The target was a DUF3067 family protein from unclassified Synechococcales, a family named for a domain of unknown function; the sequence used may be one domain of a longer protein. The binder was an antibody Fv, a VH paired with a VL, and residues are numbered sequentially along each chain as shown, not by an antibody numbering scheme. Every structure and every binding outcome on this page is a computed prediction, and nothing here was measured.

Target sequence: MTGQAFHQLMLGKWGRSYDVQLRKTQGKIFVQIMWKFWGQASYPRGLEAHLEHLTEVGNYIQALGMVESFQAAVSQAKGHPRIGKAISIPLDVDLGDRASEWMLND

Starting binder, VH and VL: VH: DVQLVESGGGLVQPGGSRKLSCSASGFTSSSGDSHWVRQAPEKGLEWVAYIMSIINLKYYADTVKGRFTISRDDPKNTLFLQMTSLRSEDTAMYYCVRGNSLSTKTPNLFWGQGTTLTVSS VL: DIVMTQATSSVPVTPGESVSISCRSSKSVPKLNGYPQLYWFLQRPGQSPQLLIYRVSSRASGVPDRFSGSGSGTAFTLTISRLEAEDVGVYYCMQDNLFLMTFGAGTKLELK

Folding the sequences together gives this model.
């Protein structure tokens, strides 16, 4: 998923393009949609840097095979990020026959 | 000036253990993902292990799975390969490789000079 | 699991000639943002590998323009025009499926 597509997905859903991060907890991978957004005075990234960051996260989502699932989860999400309360979207990764190759809880 | 320096090789008996290190300089901290790649004497390149910098996600080649562990010390900008249950087939030059082909900001893969592990009785 | 095949293990060469090295994959090489993740490396005698080409056809920093890459899907080619003596060594293709590097067995260029 390109940074442009990620940006437009969030703009279409919430009217704001939020900061995002990948997070691992308890052996699961999440994309966290944070409450800071591009264009906010306290947000440190300009548009180019923001799109590059979204591209980097989107590349990992694509490499995990989760682009369509993530897009659907964003579309179905209830509410928006609030100060101190991110929206956490699980990447419910099916590792299948390769599950032993993923060392998520090191 | 980007530099990767491997260390910790040498002679080890079969069944033994060894920890390799790779010190990096000239990189921004936490940027890029890291690999170990090995080359047996007179042989080609074989990928060994990978660590994803963002979430500490790890991958291993089937030939080393369960015996080798990749890890990082981010404050020291150092990559490790902990090896156990060593076999003669693990005899090789071990390279660390840094960079991430997925990142638009990391245009190249950088290789260290290697450290030699010899597993022999 | 992708297998990278370099069918030719050794090619005798003469400086000044053009040479092509082939690499085939058992499956289409994965794309990231539309770019196939296909790389070429040169390992000169006694040296660590050096990146030549990334994304099929992009030259790494400092790589002369006599090196060019091409191909798509499962078939890739590295071409060296006007070969120089310093170009001898072993050439490896590699695919990067985000987390898994898979190398070809290498193609050695050696002077006749």

The starting design had no trustworthy placement on the target. The model put the two together without settling on one arrangement, so contacts could not be read for most of its residues. Each trial below changed one or more binder residues in the running best design, called the template, and was compared with that template.

Trial 1 carried the mutation VL Phe99Trp, in CDR-L3. Verdict: predicted to be an equivalent binder, so the template stayed as it was. Phe99 had no reliable contacts to compare against. In the variant's model, Trp99 lay against the target's Tyr60. Both side chains are large, flat and aromatic, which may be why exchanging them made little difference.

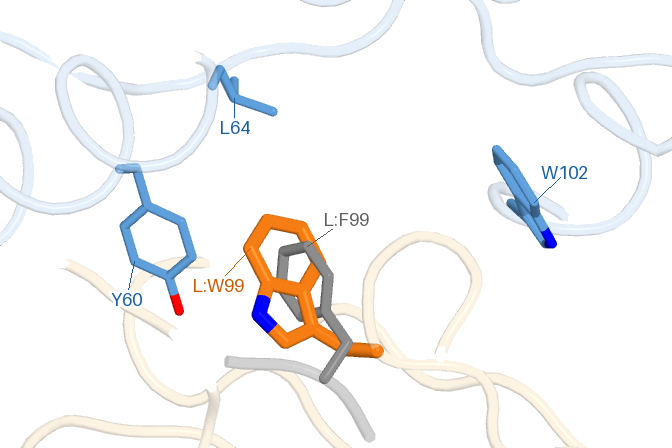
Close-up of VL Phe99Trp, with the old side chain in gray, the new one in orange and the target's Tyr60, Leu64 and Trp102 in blue. The close-ups each come from a single predicted structure, whose polar contacts are dashed; the discussion ignores those that don't recur across predictions.

Trial 2 combined VH Asn56Ser/Leu57Arg, both in CDR-H2, with VL Lys31Arg in CDR-L1. With all three in place, predicted binding fell, and the template was kept. Neither the template nor the variant was placed reliably, so the contacts could not explain the loss. Lys31Arg kept the positive charge, while Leu57Arg put a charge where there had been a greasy side chain. That is the most drastic of the three changes, but the trial did not separate them.

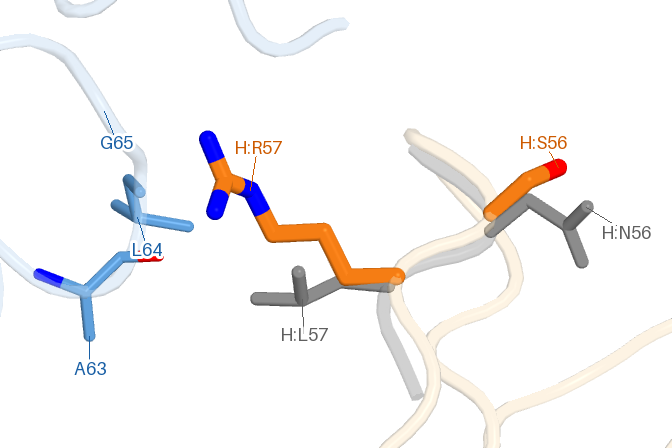
Close-up of VH Asn56Ser/Leu57Arg near the target's Ala63, Leu64 and Gly65, with the old binder laid onto the new pose.

Trial 3 paired VL Leu32Tyr in CDR-L1 with VL Phe99Ser in CDR-L3. Scored against the target, the variant showed a predicted loss in affinity, and the template was unchanged. Again there was no dependable pose on either side of the comparison. Phe99Ser replaced a large aromatic side chain with a small polar one, which may have left less greasy surface to offer, but Leu32Tyr changed at the same time and the share of each is unknown.

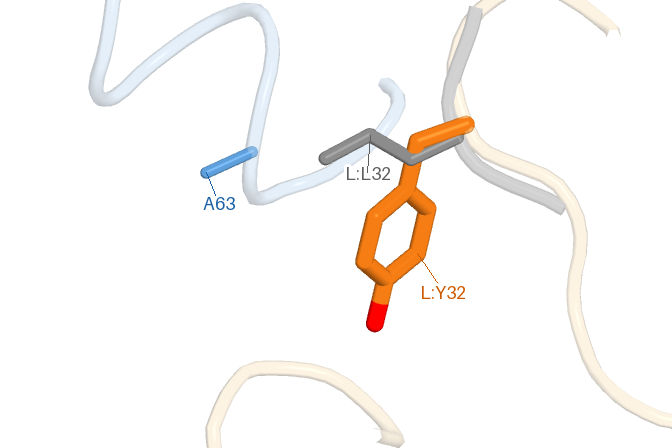
Close-up of VL Leu32Tyr near the target's Ala63, with the old binder laid onto the new pose.

Trial 4 tested VL Leu100Glu, in CDR-L3. Predicted affinity class: unaltered, with the template retained. This was a severe change on paper, from a greasy side chain to a negatively charged one. Neither version had contacts that could be trusted, so nothing in the model showed why it was tolerated. One possibility is that the side chain mattered little to binding in this template.

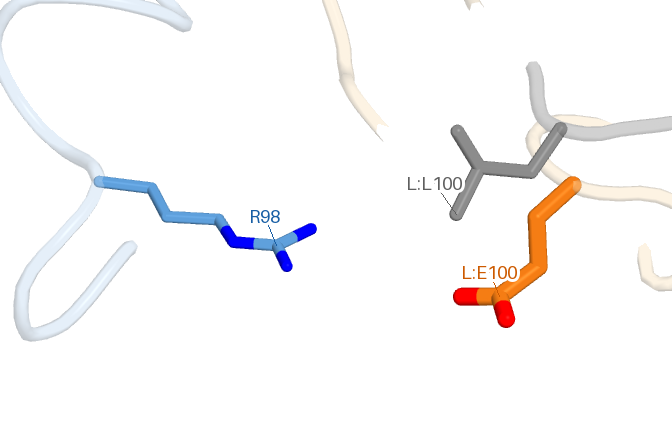
Close-up of VL Leu100Glu, with the target's Arg98.

Trial 5 tested VH Lys58Thr, in CDR-H2. Verdict: predicted to be an improved binder, and Thr58 was carried forward into the template. Lys58 had no reliable contacts before the change. Thr58 was modelled beside the target loop that runs through Glu101, Trp102 and Asn105, touching each only lightly. Contacts that slight do not account for the gain by themselves. Threonine is shorter than lysine and uncharged, so it may simply have fitted more easily against this loop.

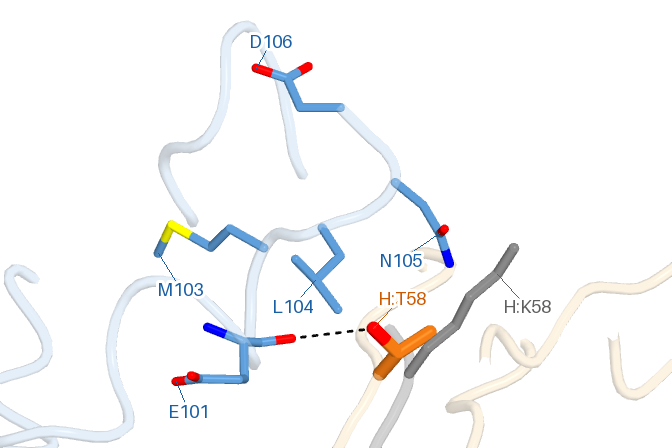
Close-up of VH Lys58Thr with the target's Glu101, Met103, Leu104, Asn105 and Asp106.

Trial 6 paired VH Leu57Arg with VH Tyr59Phe, both in CDR-H2. With the two in place, predicted binding fell by a wide margin, and the template was kept. In the template, Leu57 rested on the target's Trp102, and Tyr59 lay against Arg98 and Trp102. The variant lost its dependable pose, and both sets of contacts went with it. A charged arginine is a poor substitute for leucine against a tryptophan, which may have contributed, but the pair was not split.

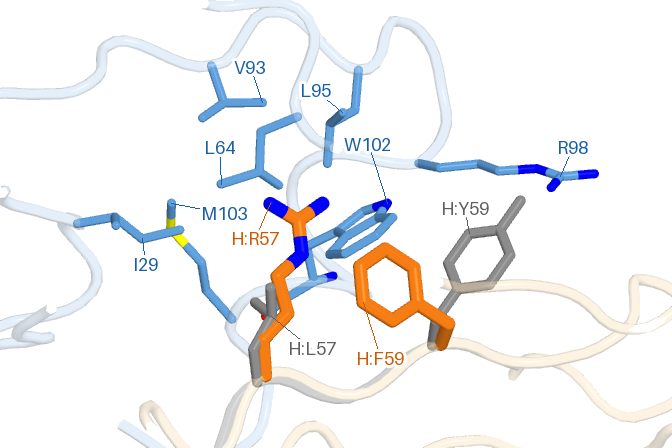
Close-up of VH Leu57Arg/Tyr59Phe, laid onto the earlier pose, with the target's Ile29, Leu64, Val93, Leu95, Arg98, Trp102 and Met103.

Trial 7 tested VL Phe99Leu, in CDR-L3. Scored against the target, it showed a predicted gain in affinity, and Leu99 joined the template. Phe99 had been in contact with the target's Tyr60, Ala63, Leu64 and Trp102, whereas Leu99 only grazed Ala63. The gains appeared elsewhere: VH Ile55 came to rest on Leu64, VH Asn56 formed a backbone-to-backbone hydrogen bond with Asn105, and VL Asn33 packed on Thr2. Leucine is smaller than phenylalanine but still greasy, and this may have let the rest of the binder sit closer.

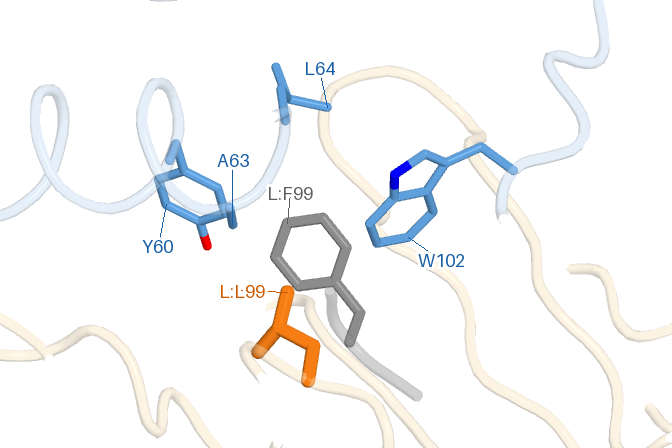
Close-up of VL Phe99Leu with the target's Tyr60, Ala63, Leu64 and Trp102.

Trial 8 combined VH Met52Ala in CDR-H2 with VL Asn33Asp in CDR-L1 and VL Asn97Ser in CDR-L3. Predicted affinity class: severely compromised, and the template was kept. All three residues had been in use. Met52 packed on the target's Tyr60, Asn33 packed on Thr2 and hydrogen-bonded to Asn59, and the backbone of Asn97 hydrogen-bonded to Arg98. The variant had no reliable pose, so none of these contacts could be traced. Alanine offers Tyr60 far less surface than methionine does, which is one plausible contributor among three.

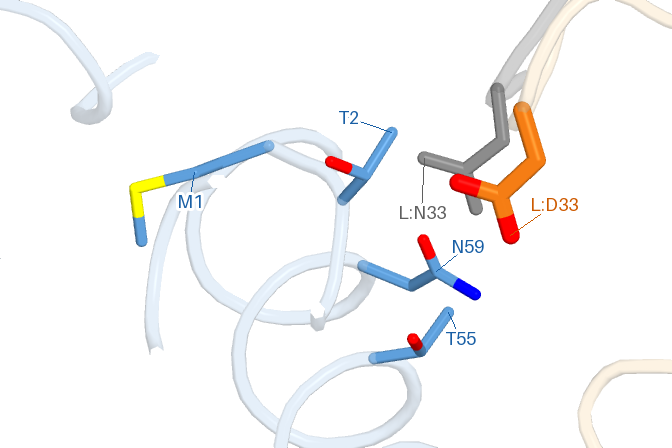
Close-up of VL Asn33Asp, laid onto the earlier pose, with the target's Met1, Thr2, Thr55 and Asn59.

Trial 9 tested VH Ile54Trp, in CDR-H2. Verdict: predicted to be an impaired binder, and the template kept Ile54. The new side chain itself made more contact, not less. Ile54 had packed on the target's Leu22 alone, while Trp54 reached Gln21, Leu22, His53, Glu56, Val57 and Tyr60. Around it, however, VH Ile55 lost Leu64, and both Asn56 and Thr58 lost their hydrogen bonds to Asn105; only a new contact between Tyr59 and Ala99 was added. The bulk of tryptophan may have shifted the neighboring residues, costing more than it brought.

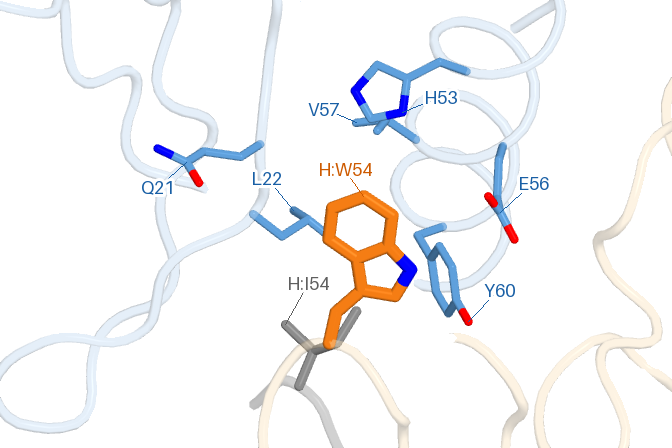
Close-up of VH Ile54Trp with the target's Gln21, Leu22, His53, Glu56, Val57 and Tyr60.

Trial 10 combined VH Tyr59Phe in CDR-H2, VH Thr104Pro in CDR-H3 and VL Lys31Gln in CDR-L1. With the three in place, predicted binding rose, and all were carried forward into the template. Residue 59 moved from the target's Glu101 to Trp102, residue 104 widened its contact from Thr55 to Glu52, Thr55 and Glu56, and the backbone of residue 31 gained a hydrogen bond to Gln62. Leu57 also reached Ile29, Lys65 reached Glu101, and the Asn56 backbone bonded to Lys24. In exchange, the contact of Ile55 with Leu64, the Asn56 bond with Asn105 and the Asn97 bond to Arg98 were lost. Phenylalanine lacks tyrosine's polar hydroxyl, which may suit a place beside tryptophan, but the gain belongs to the trio and cannot be divided.

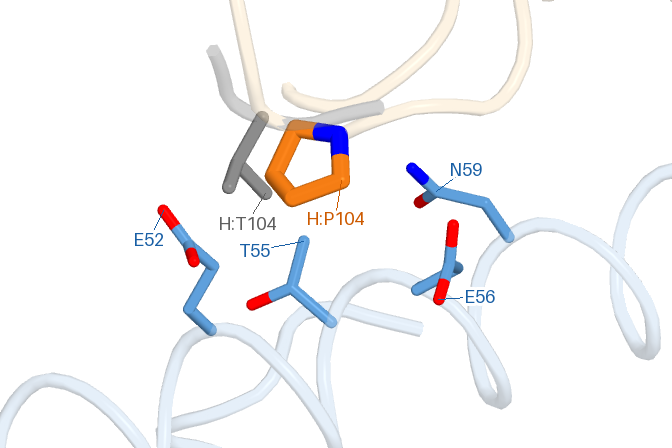
Close-up of VH Thr104Pro with the target's Glu52, Thr55, Glu56 and Asn59.

Trial 11 combined VH Leu57Met in CDR-H2 with VL Leu99Tyr/Leu100Tyr in CDR-L3. Scored against the target, the variant showed a predicted loss in affinity, and the template stood. The contacts did not explain this well. Met57 kept the target's Ile29 and Trp102 and added Leu64 and Leu104. Tyr99 kept Ala63, hydrogen-bonded to its backbone and also touched Arg98. Only residue 100 lost ground, and its leucine had merely grazed Arg98 before. Which of the three mutations was responsible remained open.

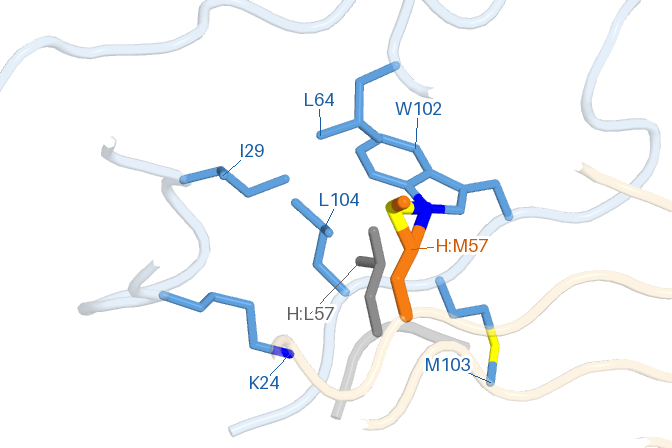
Close-up of VH Leu57Met with the target's Lys24, Ile29, Leu64, Trp102, Met103 and Leu104.

Trial 12 tested VH Lys105Pro, in CDR-H3. Predicted affinity class: compromised, and Lys105 stayed in the template. Lys105 had packed on the target's Glu52, while Pro105 made no lasting contact. VH Leu102 also lost its contact with Ala63, although VL Leu98 picked up Asn59. Lysine's positive charge suits a neighboring glutamate and proline has none to offer, a likely part of the loss.

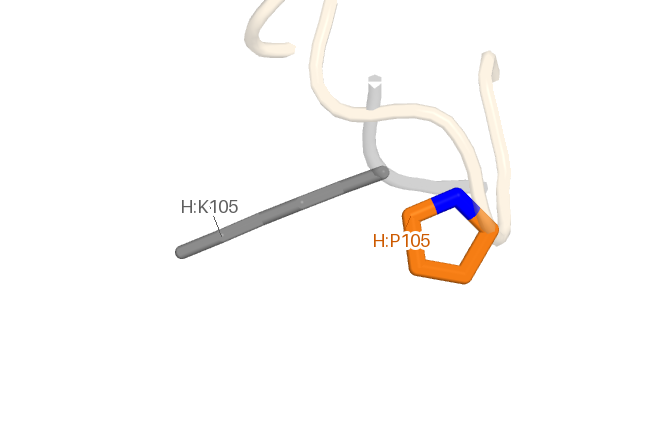
Close-up of VH Lys105Pro with the old binder laid onto the new pose; no target residue lies close enough to be drawn.

Trial 13 paired VH Ser53Lys with VH Ile54Trp, side by side in CDR-H2. Verdict: predicted to be an improved binder, and both mutations entered the template. Ser53 had made no lasting contact, while Lys53 formed a salt bridge with the target's Glu56 and packed on Tyr60. Residue 54 had touched Leu22 and Tyr60 as isoleucine; as tryptophan it covered Leu22, Glu56, Val57 and Tyr60. The opposite charges of Lys53 and Glu56 offer a sensible reason for part of the gain. Trp54 had scored poorly by itself in trial 9, but on an earlier template, so the benefit cannot be assigned to Lys53 alone.

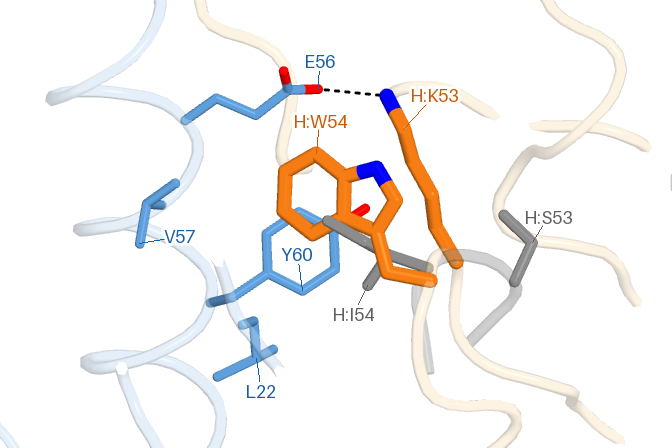
Close-up of VH Ser53Lys/Ile54Trp with the target's Leu22, Glu56, Val57 and Tyr60.

Trial 14 tested VH Asn56Ser by itself, in CDR-H2. With it in place, predicted binding stayed level, and the template kept Asn56. Asn56 had brushed the target's Lys24 and Asn105, and Ser56 made a hydrogen bond to Lys24 through its backbone. Both side chains are small to medium and polar, and neither seemed to carry much of the binding here.

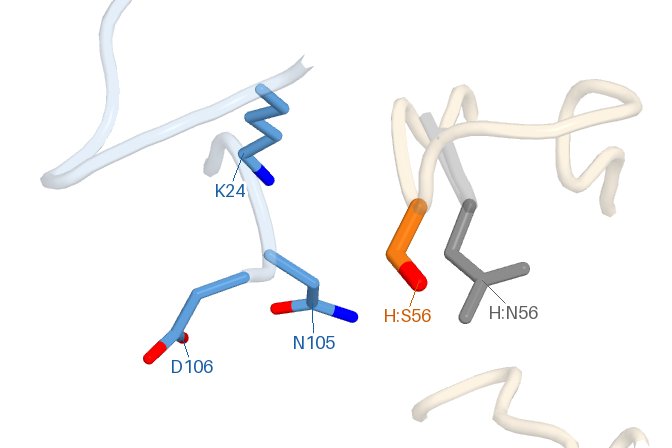
Close-up of VH Asn56Ser with the target's Lys24, Asn105 and Asp106.

Trial 15 paired VH Gly99Ala in CDR-H3 with VL Pro30Gln in CDR-L1. Scored against the target, the variant showed a predicted loss in affinity, and the template was kept. Residue 99 made no lasting contact before or after. Pro30 had none either, and Gln30 only skimmed the target's Gln62 and Ala63. The contacts therefore gave no reason for the loss. An effect on the shape of the loops is possible, but the model did not show one.

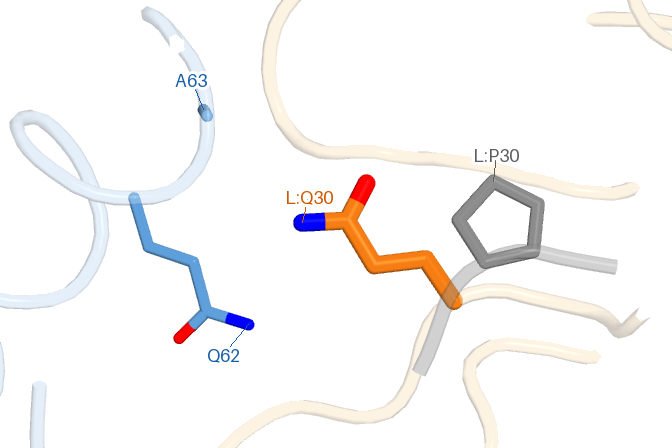
Close-up of VL Pro30Gln with the target's Gln62 and Ala63.

Trial 16 combined VH Trp54Pro in CDR-H2 and VH Asn108Asp in CDR-H3 with VL Leu98Gly in CDR-L3. Predicted affinity class: severely compromised, and the template was unchanged. Trp54 had covered the target's Leu22, Glu56, Val57 and Tyr60, and Leu98 had packed on Ala63, while Asn108 had touched nothing lastingly. The variant had no dependable pose. Proline and glycine both offer much less greasy surface than the residues they replaced, a probable factor, though the three changes were not tested apart.

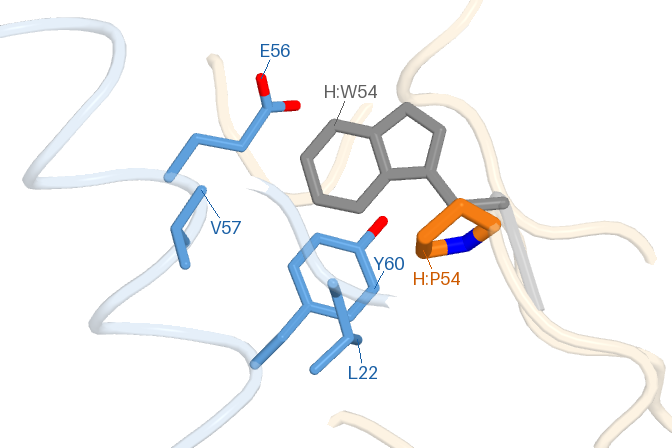
Close-up of VH Trp54Pro, laid onto the earlier pose, with the target's Leu22, Glu56, Val57 and Tyr60.

The best design overall was the one from trial 13. It carried VH Ser53Lys/Ile54Trp/Lys58Thr/Tyr59Phe/Thr104Pro and VL Lys31Gln/Phe99Leu, was predicted to bind far better than the start, and had a confidently modelled interface.

Final binder, VH and VL: VH: DVQLVESGGGLVQPGGSRKLSCSASGFTSSSGDSHWVRQAPEKGLEWVAYIMKWINLTFYADTVKGRFTISRDDPKNTLFLQMTSLRSEDTAMYYCVRGNSLSPKTPNLFWGQGTTLTVSS VL: DIVMTQATSSVPVTPGESVSISCRSSKSVPQLNGYPQLYWFLQRPGQSPQLLIYRVSSRASGVPDRFSGSGSGTAFTLTISRLEAEDVGVYYCMQDNLLLMTFGAGTKLELK

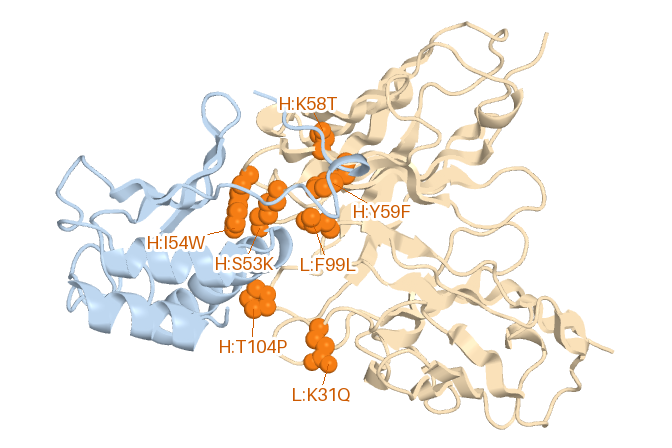
The whole final complex, with the target in pale blue, the binder in pale orange and the side chains that differ from the start as orange spheres.

In the final model, CDR-H2 did most of the work, and the predictions favored keeping it largely greasy, with one well-placed positive charge. Trp54 covered the target's Leu22, Val57 and Tyr60, and Lys53 paired with Glu56. Tryptophan at 54 was favored only together with Lys53 and on the later template, so it is best treated as dependent on its surroundings. Met52 sat on Tyr60 and Leu64, and Ile55 on Leu22 and Ile29. Leu57 and Phe59 met Trp102. Arginine at 57 appeared only in losing combinations, which argues for caution with charge there, without proving it. Thr58, favored by itself over lysine, hydrogen-bonded to the backbone of Met103.

CDR-H3 met the helix through Leu102 on Asn59, Tyr60 and Ala63, and through Pro104 and Lys105 near Glu52. A positive charge at 105 looked worth keeping, since proline alone there was predicted to weaken binding. VH Asp33, never varied, hydrogen-bonded to Tyr60.

The VL had a supporting role around Asn59, Gln62 and Ala63. Leucine at 99 was favored over phenylalanine, and leucines at 32 and 98 also faced this patch. Asn33 hydrogen-bonded to Asn59, and its change to aspartate came only within a heavily losing trio. VH position 56 tolerated serine, so it was a weak lever. The predictions advised against stripping greasy bulk from VH 52 and 54 or VL 98, though each of those warnings comes from combined mutations and is suggestive only.